# Nanobody mutations against a bacterial DUF86 protein

A phenylalanine projects from a helix in the middle of the site, with hydrophobic neighbours close by and charged residues on either side. It belongs to the target, a bacterial DUF86 domain-containing protein. Every structure and binding effect here comes from computation, not measurement.

Target sequence: MNDEIRKLLFDVFLASEDISSFTEGLDLSAYLKNKMVQKAVEREFEIIGEALNRIKKAEPELLEHVSEYHRIIGFRNILAHGYDIIDEKLVWDAIVRHLPVLVEEVKKLQQ

Starting nanobody: EVQLVESGGGLVQPGGSLTLSCAASGFKIKKSRMAWYRQAPGKKRELVAGISLKSFTVYMDSVKGRFTISRDNAKNSVYLQMNSLRAEDTAVYYCARHQFSFNGERRFKHWGQGTLVTVSS

A model of the two together, with the target as the first chain:
Amino acid sequence: MNDEIRKLLFDVFLASEDISSFTEGLDLSAYLKNKMVQKAVEREFEIIGEALNRIKKAEPELLEHVSEYHRIIGFRNILAHGYDIIDEKLVWDAIVRHLPVLVEEVKKLQQ
Amino acid sequence: EVQLVESGGGLVQPGGSLTLSCAASGFKIKKSRMAWYRQAPGKKRELVAGISLKSFTVYMDSVKGRFTISRDNAKNSVYLQMNSLRAEDTAVYYCARHQFSFNGERRFKHWGQGTLVTVSS
């Protein structure tokens, strides 16, 4: 794993930290009512998906250790299109179910 | 006003150690991502080590296992412990504040003026 991949993995971790910070103390109901937090989270998921996509292009075998990378990259593609209606419940599901798994897998690869 | 002041550089023999310090003012270290960069003569500035909001760290290959980044939120300061120094570690070392990511140039960064580390016999 080269230094550029290390920086991409660390950016995944940093964006994940931002999402956790933005959503601290919120439940689903509060999240659904807060458009500013929603937009901030969506931006961070775009960053995560782009970083994973760049890793996929450069060293795809590394992503065999990232169990749901296809889902996150696909999610980023939906978020990047300006015409799609974003299902904020789906974003919340990614925050609570998928993001913690991603963070632990990224941490393991950084070691 | 945001300021970053590096100190602790100097002349050291190969195999030696130095501790670099970075005192921050105008913002809180605990709410920022911090990094050390270095620039050797005739080379581009390169990332050496980074530390996240929750003190998770990254190290570039050339320094991994030899350098340790840390911070003290109470003193609003960041440190770089450099061990087993080599001639190729000779550079001006810069402390930097990152607002978003370490990749790419769109980051809003603040830099210190740097501290010179020379590793020579």
């Amino acid at each position: 794993m080269n230094d550029e991949i290390r920086k991409l993995l660390f950016d995944v971790f940093l964006a994940s930290e931002d999402i956790s910070s933005f959503t601290e103390g919120l439940d689903l109901s509060a999240y659904l009512k807060n458009k500013m937090v929603q937009k901030a989270v969506e931006r961070e998921f775009e960053i995560i998906g782009e970083a994973l996509n760049r890793i996929k292009k450069a060293e795809p075998e590394l992503l065999e250790h990232v169990s749901e990378y296809h889902r996150i990259i696909g999610f980023r593609n939906i978020l990047a299109h300006g015409y799609d209606i974003i299902d904020e419940k789906l974003v919340w599901d990614a925050i609570v179910r998928h993001l913690p798994v991603l963070v632990e897998e990224v941490k393991k690869l950084q070691q | 006003e945001v300021q970053l002041v590096e100190s602790g550089g100097g002349l050291v023999q190969p195999g030696g150690s130095l501790t670099l310090s970075c005192a921050a003012s105008g913002f809180k270290i605990k709410k920022s991502r911090m990094a050390w960069y270095r620039q050797a003569p005739g080379k581009k500035r390169e990332l050496v080590a980074g530390i996240s909001l929750k003190s998770f760290t990254v190290y570039m290959d050339s320094v991994k296992g030899r350098f340790t980044i840390s911070r003290d939120n109470a003193k609003n300061s960041v440190y770089l412990q450099m061990n087993s120094l080599r001639a190729e570690d000779t550079a001006v070392y810069y402390c930097a504040r990152h607002q978003f990511s370490f990749n790419g140039e769109r980051r809003f960064k603040h830099w210190g003026q740097g501290t010179l580390v020379t590793v020579s016999s």

Numbering is sequential along each chain and follows no antibody scheme. The central phenylalanine is target F10. All mutations are in the binder, and each trial is compared with the parent sequence, the best design so far.

## Trial 1: F102I

Binder F102, in CDR3, lies against target F10 and L14, and its backbone hydrogen-bonds to D11. With isoleucine here, the variant scores below the parent sequence. It has no reliable pose, but a smaller, branched side chain may cover this hydrophobic patch less well than a ring.

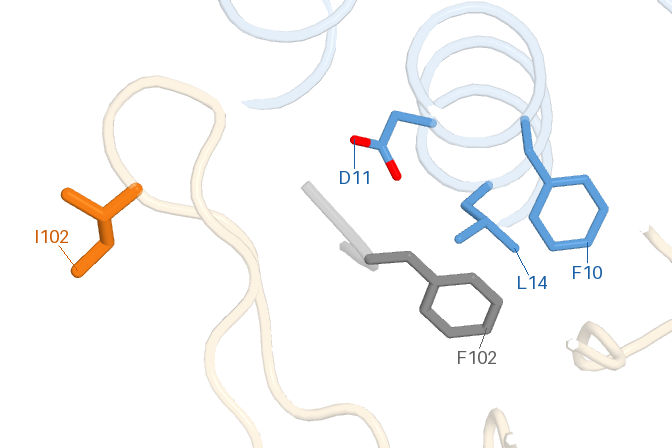
F102I laid onto the parent's pose, with the old side chain gray, the new one orange and target F10, D11 and L14 blue. In every panel, a dashed line is a polar contact in that particular model; only those that persist from model to model count as bonds in the text.

## Trial 2: G50D and F56H

In CDR2, G50 only grazes target F10, while F56 rests on F10, F13, K107 and Q110. The pair scores far below the parent sequence and cannot be placed with confidence. A carboxylate beside target F10 or a more polar ring at position 56 could each be costly.

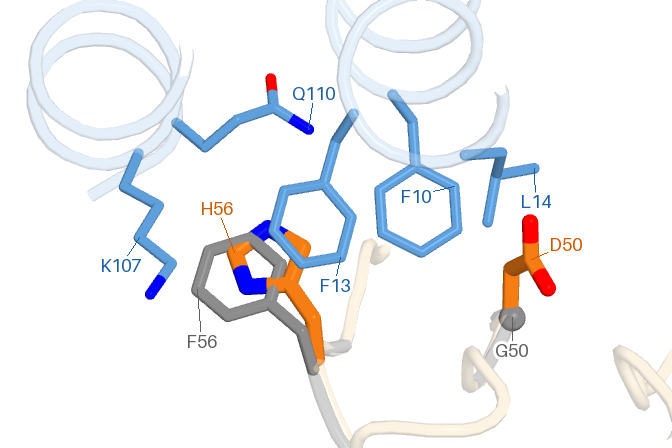
F56H and G50D laid onto the parent's pose, with target F10, F13, L14, K107 and Q110.

## Trial 3: K54H and V58D

Binder K54 leans on target E17 and hydrogen-bonds to it through the backbone, and V58, also in CDR2, touches target F10. This variant scores far below the parent sequence, with no dependable pose. Burying aspartate against an aromatic ring is a plausible cause, though K54H may contribute.

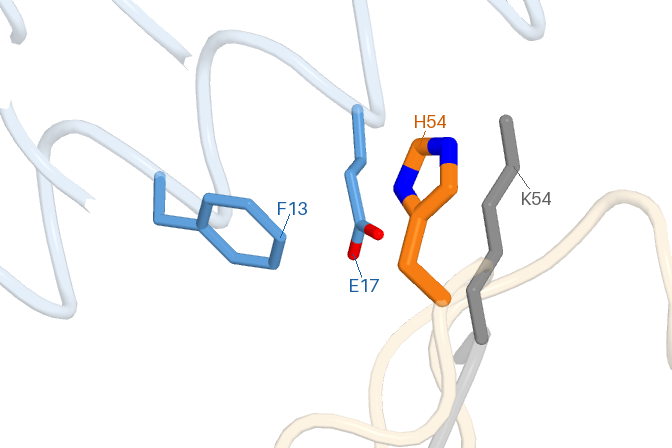
K54H beside target F13 and E17.

## Trial 4: G50W and S101F

Two small residues become aromatic: G50, which brushes target F10, and CDR3 residue S101, which just reaches target D11 and L14. The result scores far below the parent sequence. No clear pose emerges, and one or both positions may lack room for a ring.

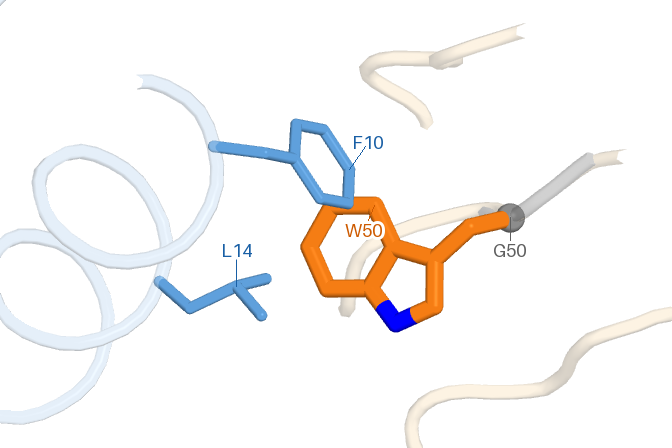
G50W laid onto the parent's pose, with target F10 and L14.

## Trial 5: L53V and V58Y

The backbone of CDR2 residue L53 hydrogen-bonds to target E17, and V58 sits on target F10. Together the mutations score below the parent sequence, leaving the pose uncertain. Valine's branching might strain the loop, or tyrosine might crowd F10.

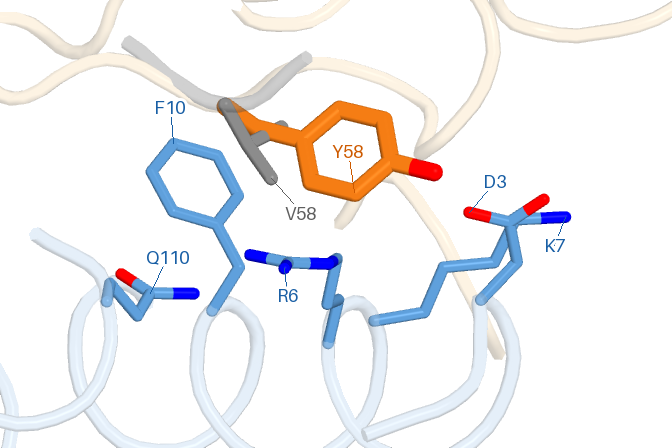
V58Y among target D3, R6, K7, F10 and Q110.

## Trial 6: R107Y

Binder R107, in CDR3, has no lasting contact with the target. The tyrosine variant scores above the parent sequence and takes its place.

Y107 makes no steady contact either, but other CDR3 residues do: H98 and F100 now meet target L14, and E105 forms a salt bridge with target R54. The benefit therefore looks indirect, perhaps through a change in how the loop sits.

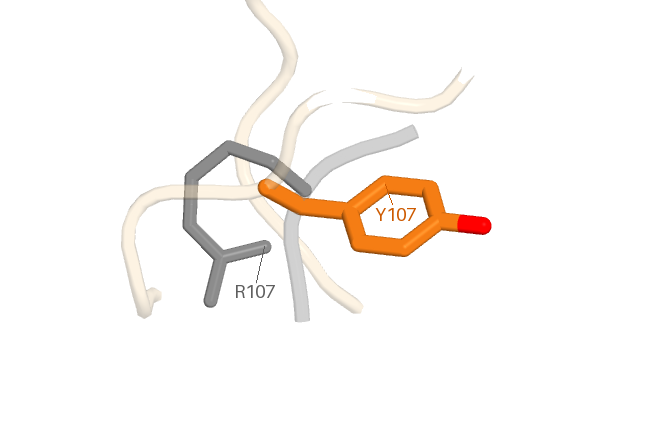
R107Y, with no target residue near enough to draw.

## Trial 7: R33Y

In CDR1, R33 lies against target L14, hydrogen-bonds to its backbone and forms a salt bridge with D18. Tyrosine at this position scores far below the parent sequence.

Y33 keeps the backbone bond, touches target L14, E17 and D18, and hydrogen-bonds to D18, but it cannot form a salt bridge. Elsewhere, binder K54 stops packing against target E17, and binder E105 loses its bridge to target R54. The likely lesson is that a neutral hydrogen bond is a poor substitute for positive charge at this acidic patch.

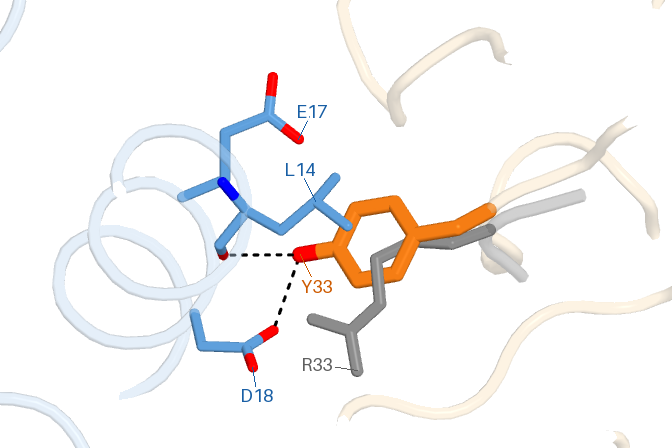
R33Y with target L14, E17 and D18.

## Trial 8: V58Y

Binder V58, resting on target F10, now changes alone. The variant scores far below the parent sequence and finds no convincing pose. This isolates tyrosine as unfavorable here, possibly because the space beside F10 suits only a compact side chain.

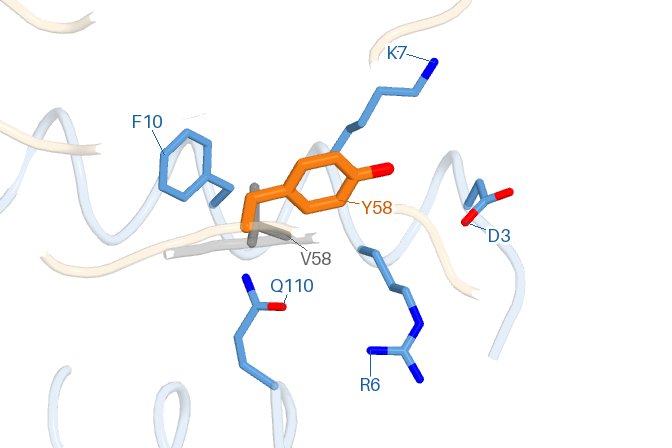
V58Y near target D3, R6, K7, F10 and Q110.

## Trial 9: S52Y and E105W

S52, in CDR2, touches target F13 and hydrogen-bonds to E17, while E105, in CDR3, pairs with target R54. The double mutant scores above the parent sequence, so both mutations are carried forward with R107Y.

The pose shifts. Y52 spreads across target F10, F13, L14, E17 and Q110, hydrogen-bonding to Q110 and the F10 backbone. W105 lies on target K39, A40 and R43, and its backbone hydrogen-bonds to R43. Binder R33 gains a salt bridge with target E17 and framework Y37 meets target K7, while binder K54 and M60 lose their hold on E17 and K7, respectively.

Tyrosine probably fills space that serine leaves open, and tryptophan's broad ring suits the long aliphatic stems of lysine and arginine. This trial cannot divide the credit between them.

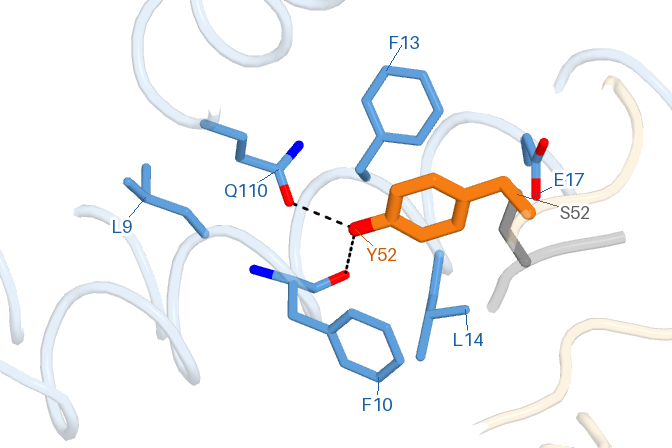
S52Y with target L9, F10, F13, L14, E17 and Q110.

## Trial 10: W105L

Leucine replaces the tryptophan that covers target K39, A40 and R43. It scores far below the new parent sequence, without a trustworthy pose. Hydrophobicity alone seems insufficient here, and the indole's size and flat shape probably matter.

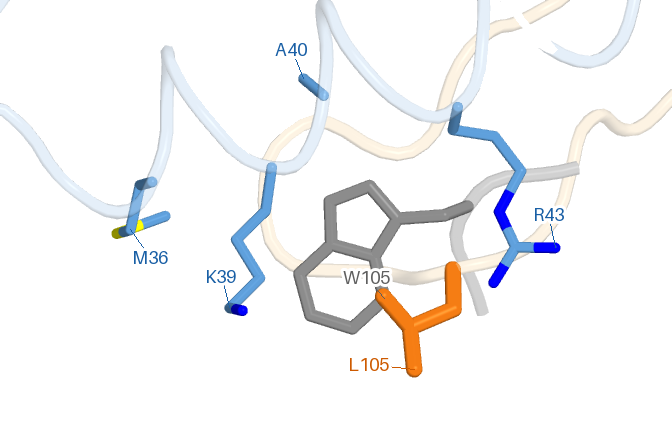
W105L with target M36, K39, A40 and R43.

## Trial 11: V58Y

In the shifted pose, binder V58 touches target Q110 as well as F10. Tyrosine again scores far below the parent sequence, and its placement is unresolved. The new arrangement apparently leaves no more room for a ring than the old one.

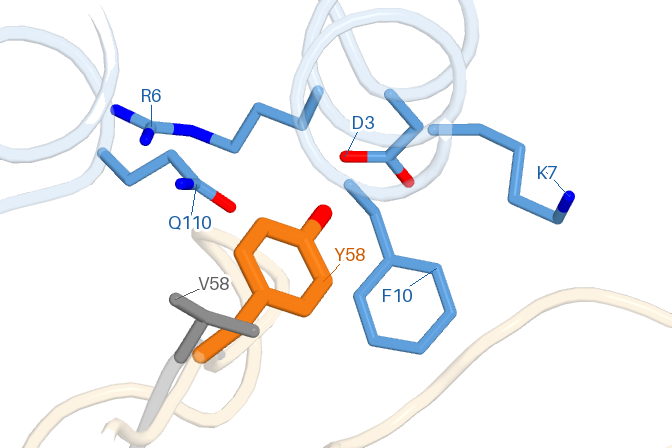
V58Y laid onto the parent's pose, with target D3, R6, K7, F10 and Q110.

## Trial 12: F56I and V58Y

Binder F56 now contacts target F13, K107, Q110 and Q111, next to V58 on target F10 and Q110. Changing both gives a variant that scores far below the parent sequence and has no settled pose. A smaller residue at 56 does not rescue V58Y, and the effect of F56I alone remains unknown.

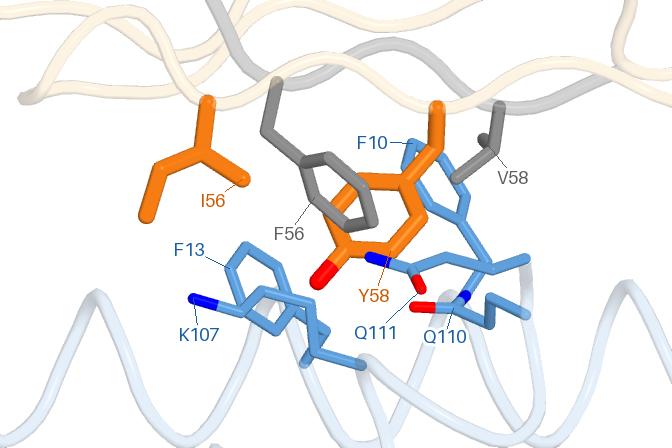
F56I and V58Y with target F10, F13, K107, Q110 and Q111.

## Trial 13: L53I and F100Y

L53 meets target E17 through packing and a backbone hydrogen bond, and F100 nestles among target F22, A40, R43 and E44. The combination scores far below the parent sequence, although both changes are conservative. With no reliable pose, the cause is open: the added hydroxyl may fit poorly, or isoleucine may distort CDR2.

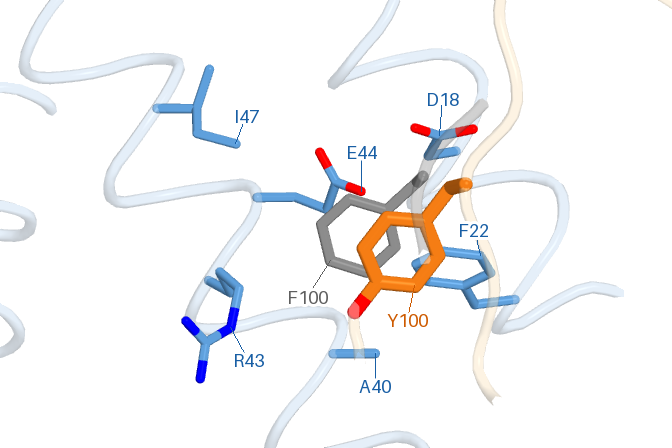
F100Y with target D18, F22, A40, R43, E44 and I47.

## Trial 14: F102Q and W105Q

Binder F102 now lies on target F22, M36 and A40, alongside W105 on target K39, A40 and R43. Two glutamines score far below the parent sequence and yield no confident placement. Flexible, polar side chains probably cannot replace the packing these rings provide, though their separate effects are not resolved.

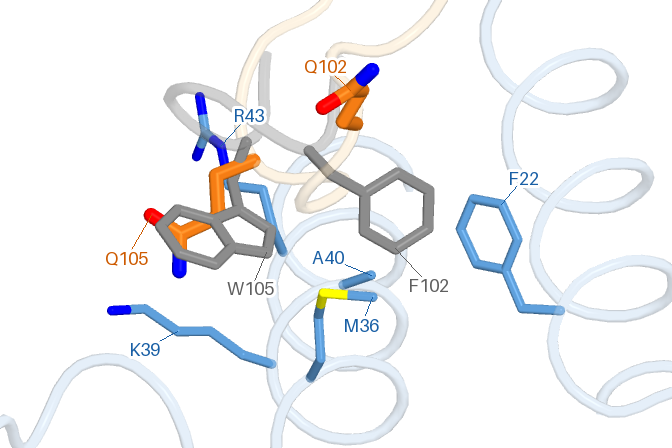
W105Q and F102Q laid onto the parent's pose, with target F22, M36, K39, A40 and R43.

## Trial 15: Y52S and F102I

Y52 spans target F10, F13, L14, E17 and Q110, and F102 covers target F22, M36 and A40. With serine and isoleucine in their places, the design scores far below the parent sequence.

The pose moves. S52 touches only target F13 and E17, and I102 lands on target E50, A51 and R54. Binder K54 regains target E17, but binder R33 loses its salt bridge there and its bond to the L14 backbone. Either lost ring, or both, may help anchor the parent's pose.

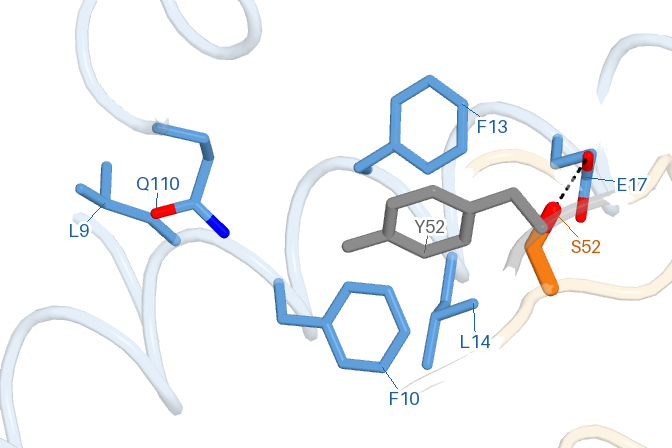
Y52S with target L9, F10, F13, L14, E17 and Q110.

## Trial 16: Y52S and Y107R

Both positions return to their starting residues. Y52 covers the patch around target F10. In the current pose Y107 is also at the interface, touching target L14, E44 and I47 and hydrogen-bonding to D18, E44 and the backbones of L14 and A15. The reversion scores far below the parent sequence.

The binder shifts, S52 keeps only target F13 and E17, and R107 has no stable partner. Framework Y37 and L47 lose target K7 and F10, respectively. W105 is still present, which suggests that it needs support from one or both tyrosines.

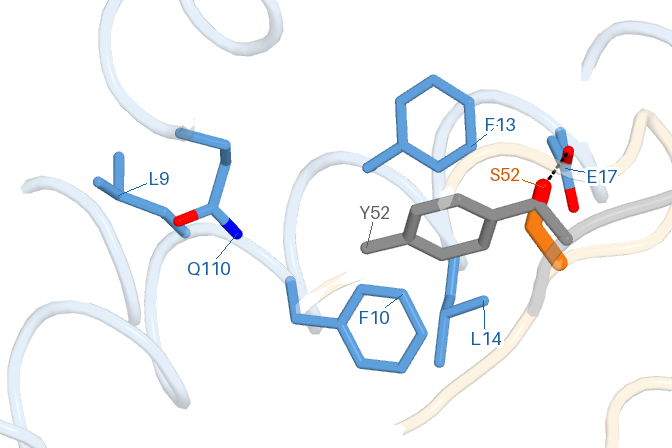
Y52S beside target L9, F10, F13, L14, E17 and Q110.

## Trial 17: K54Y and H98V

Binder K54 now only skims target E17, while H98, in CDR3, rests against target F10 and L14. This pair scores far below the parent sequence, and no firm pose is found. Valine may leave a gap over the central patch, but the contacts cannot rule out K54Y as the cause.

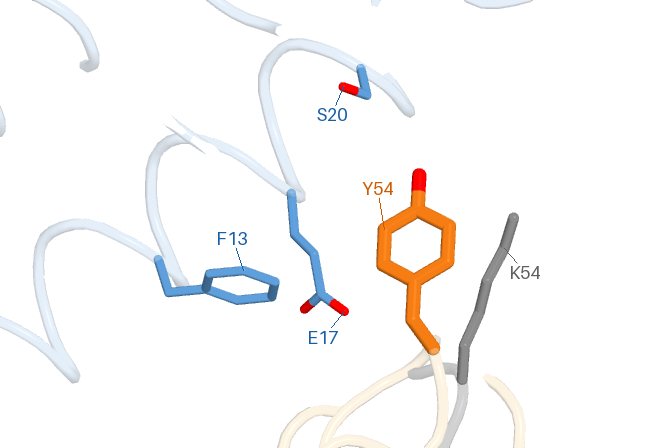
K54Y laid onto the parent's pose, with target F13, E17 and S20.

## The resulting design

The best design is the variant from trial 9, carrying S52Y, E105W and R107Y. It scores far above the starting nanobody, and its interface is predicted with moderate confidence.

Final sequence: EVQLVESGGGLVQPGGSLTLSCAASGFKIKKSRMAWYRQAPGKKRELVAGIYLKSFTVYMDSVKGRFTISRDNAKNSVYLQMNSLRAEDTAVYYCARHQFSFNGWRYFKHWGQGTLVTVSS

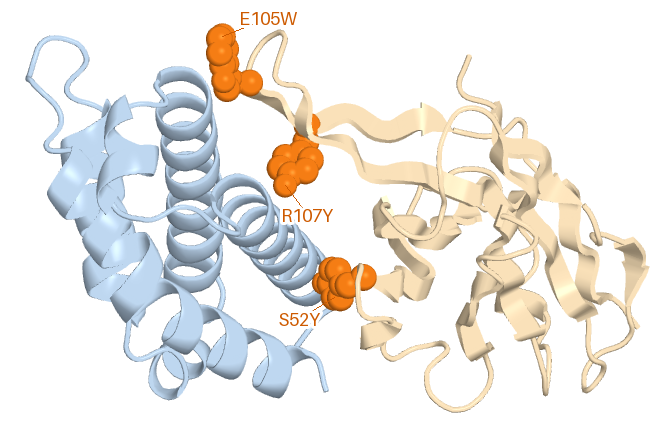
The final complex, with the target pale blue, the binder pale orange and the side chains that differ from the start as orange spheres.

## What this target wants from a binder

The predictions favor aromatic coverage of two patches. Around target F10, F13 and L14, binder Y52 combines packing with hydrogen bonds, flanked by F56, H98 and a compact, hydrophobic V58. Around target F22, M36, A40 and R43, the favored residues are binder F100, F102 and W105. Between the patches, binder Y107 offers both a ring and polar contacts, and R33 supplies positive charge for target E17 and D18.

Single mutations give the clearest support for arginine at binder position 33, valine at 58, tryptophan at 105 and tyrosine at 107. For predicted binding, avoid tyrosine at 33 or 58 and a smaller side chain at 105. Paired mutations argue more tentatively against bulk or charge at 50, an acid at 58, and replacing the rings at 52, 56, 98, 100 or 102. Added aromatic residues are favored only where the target appears to have room for them and no salt bridge to its acidic patch is sacrificed.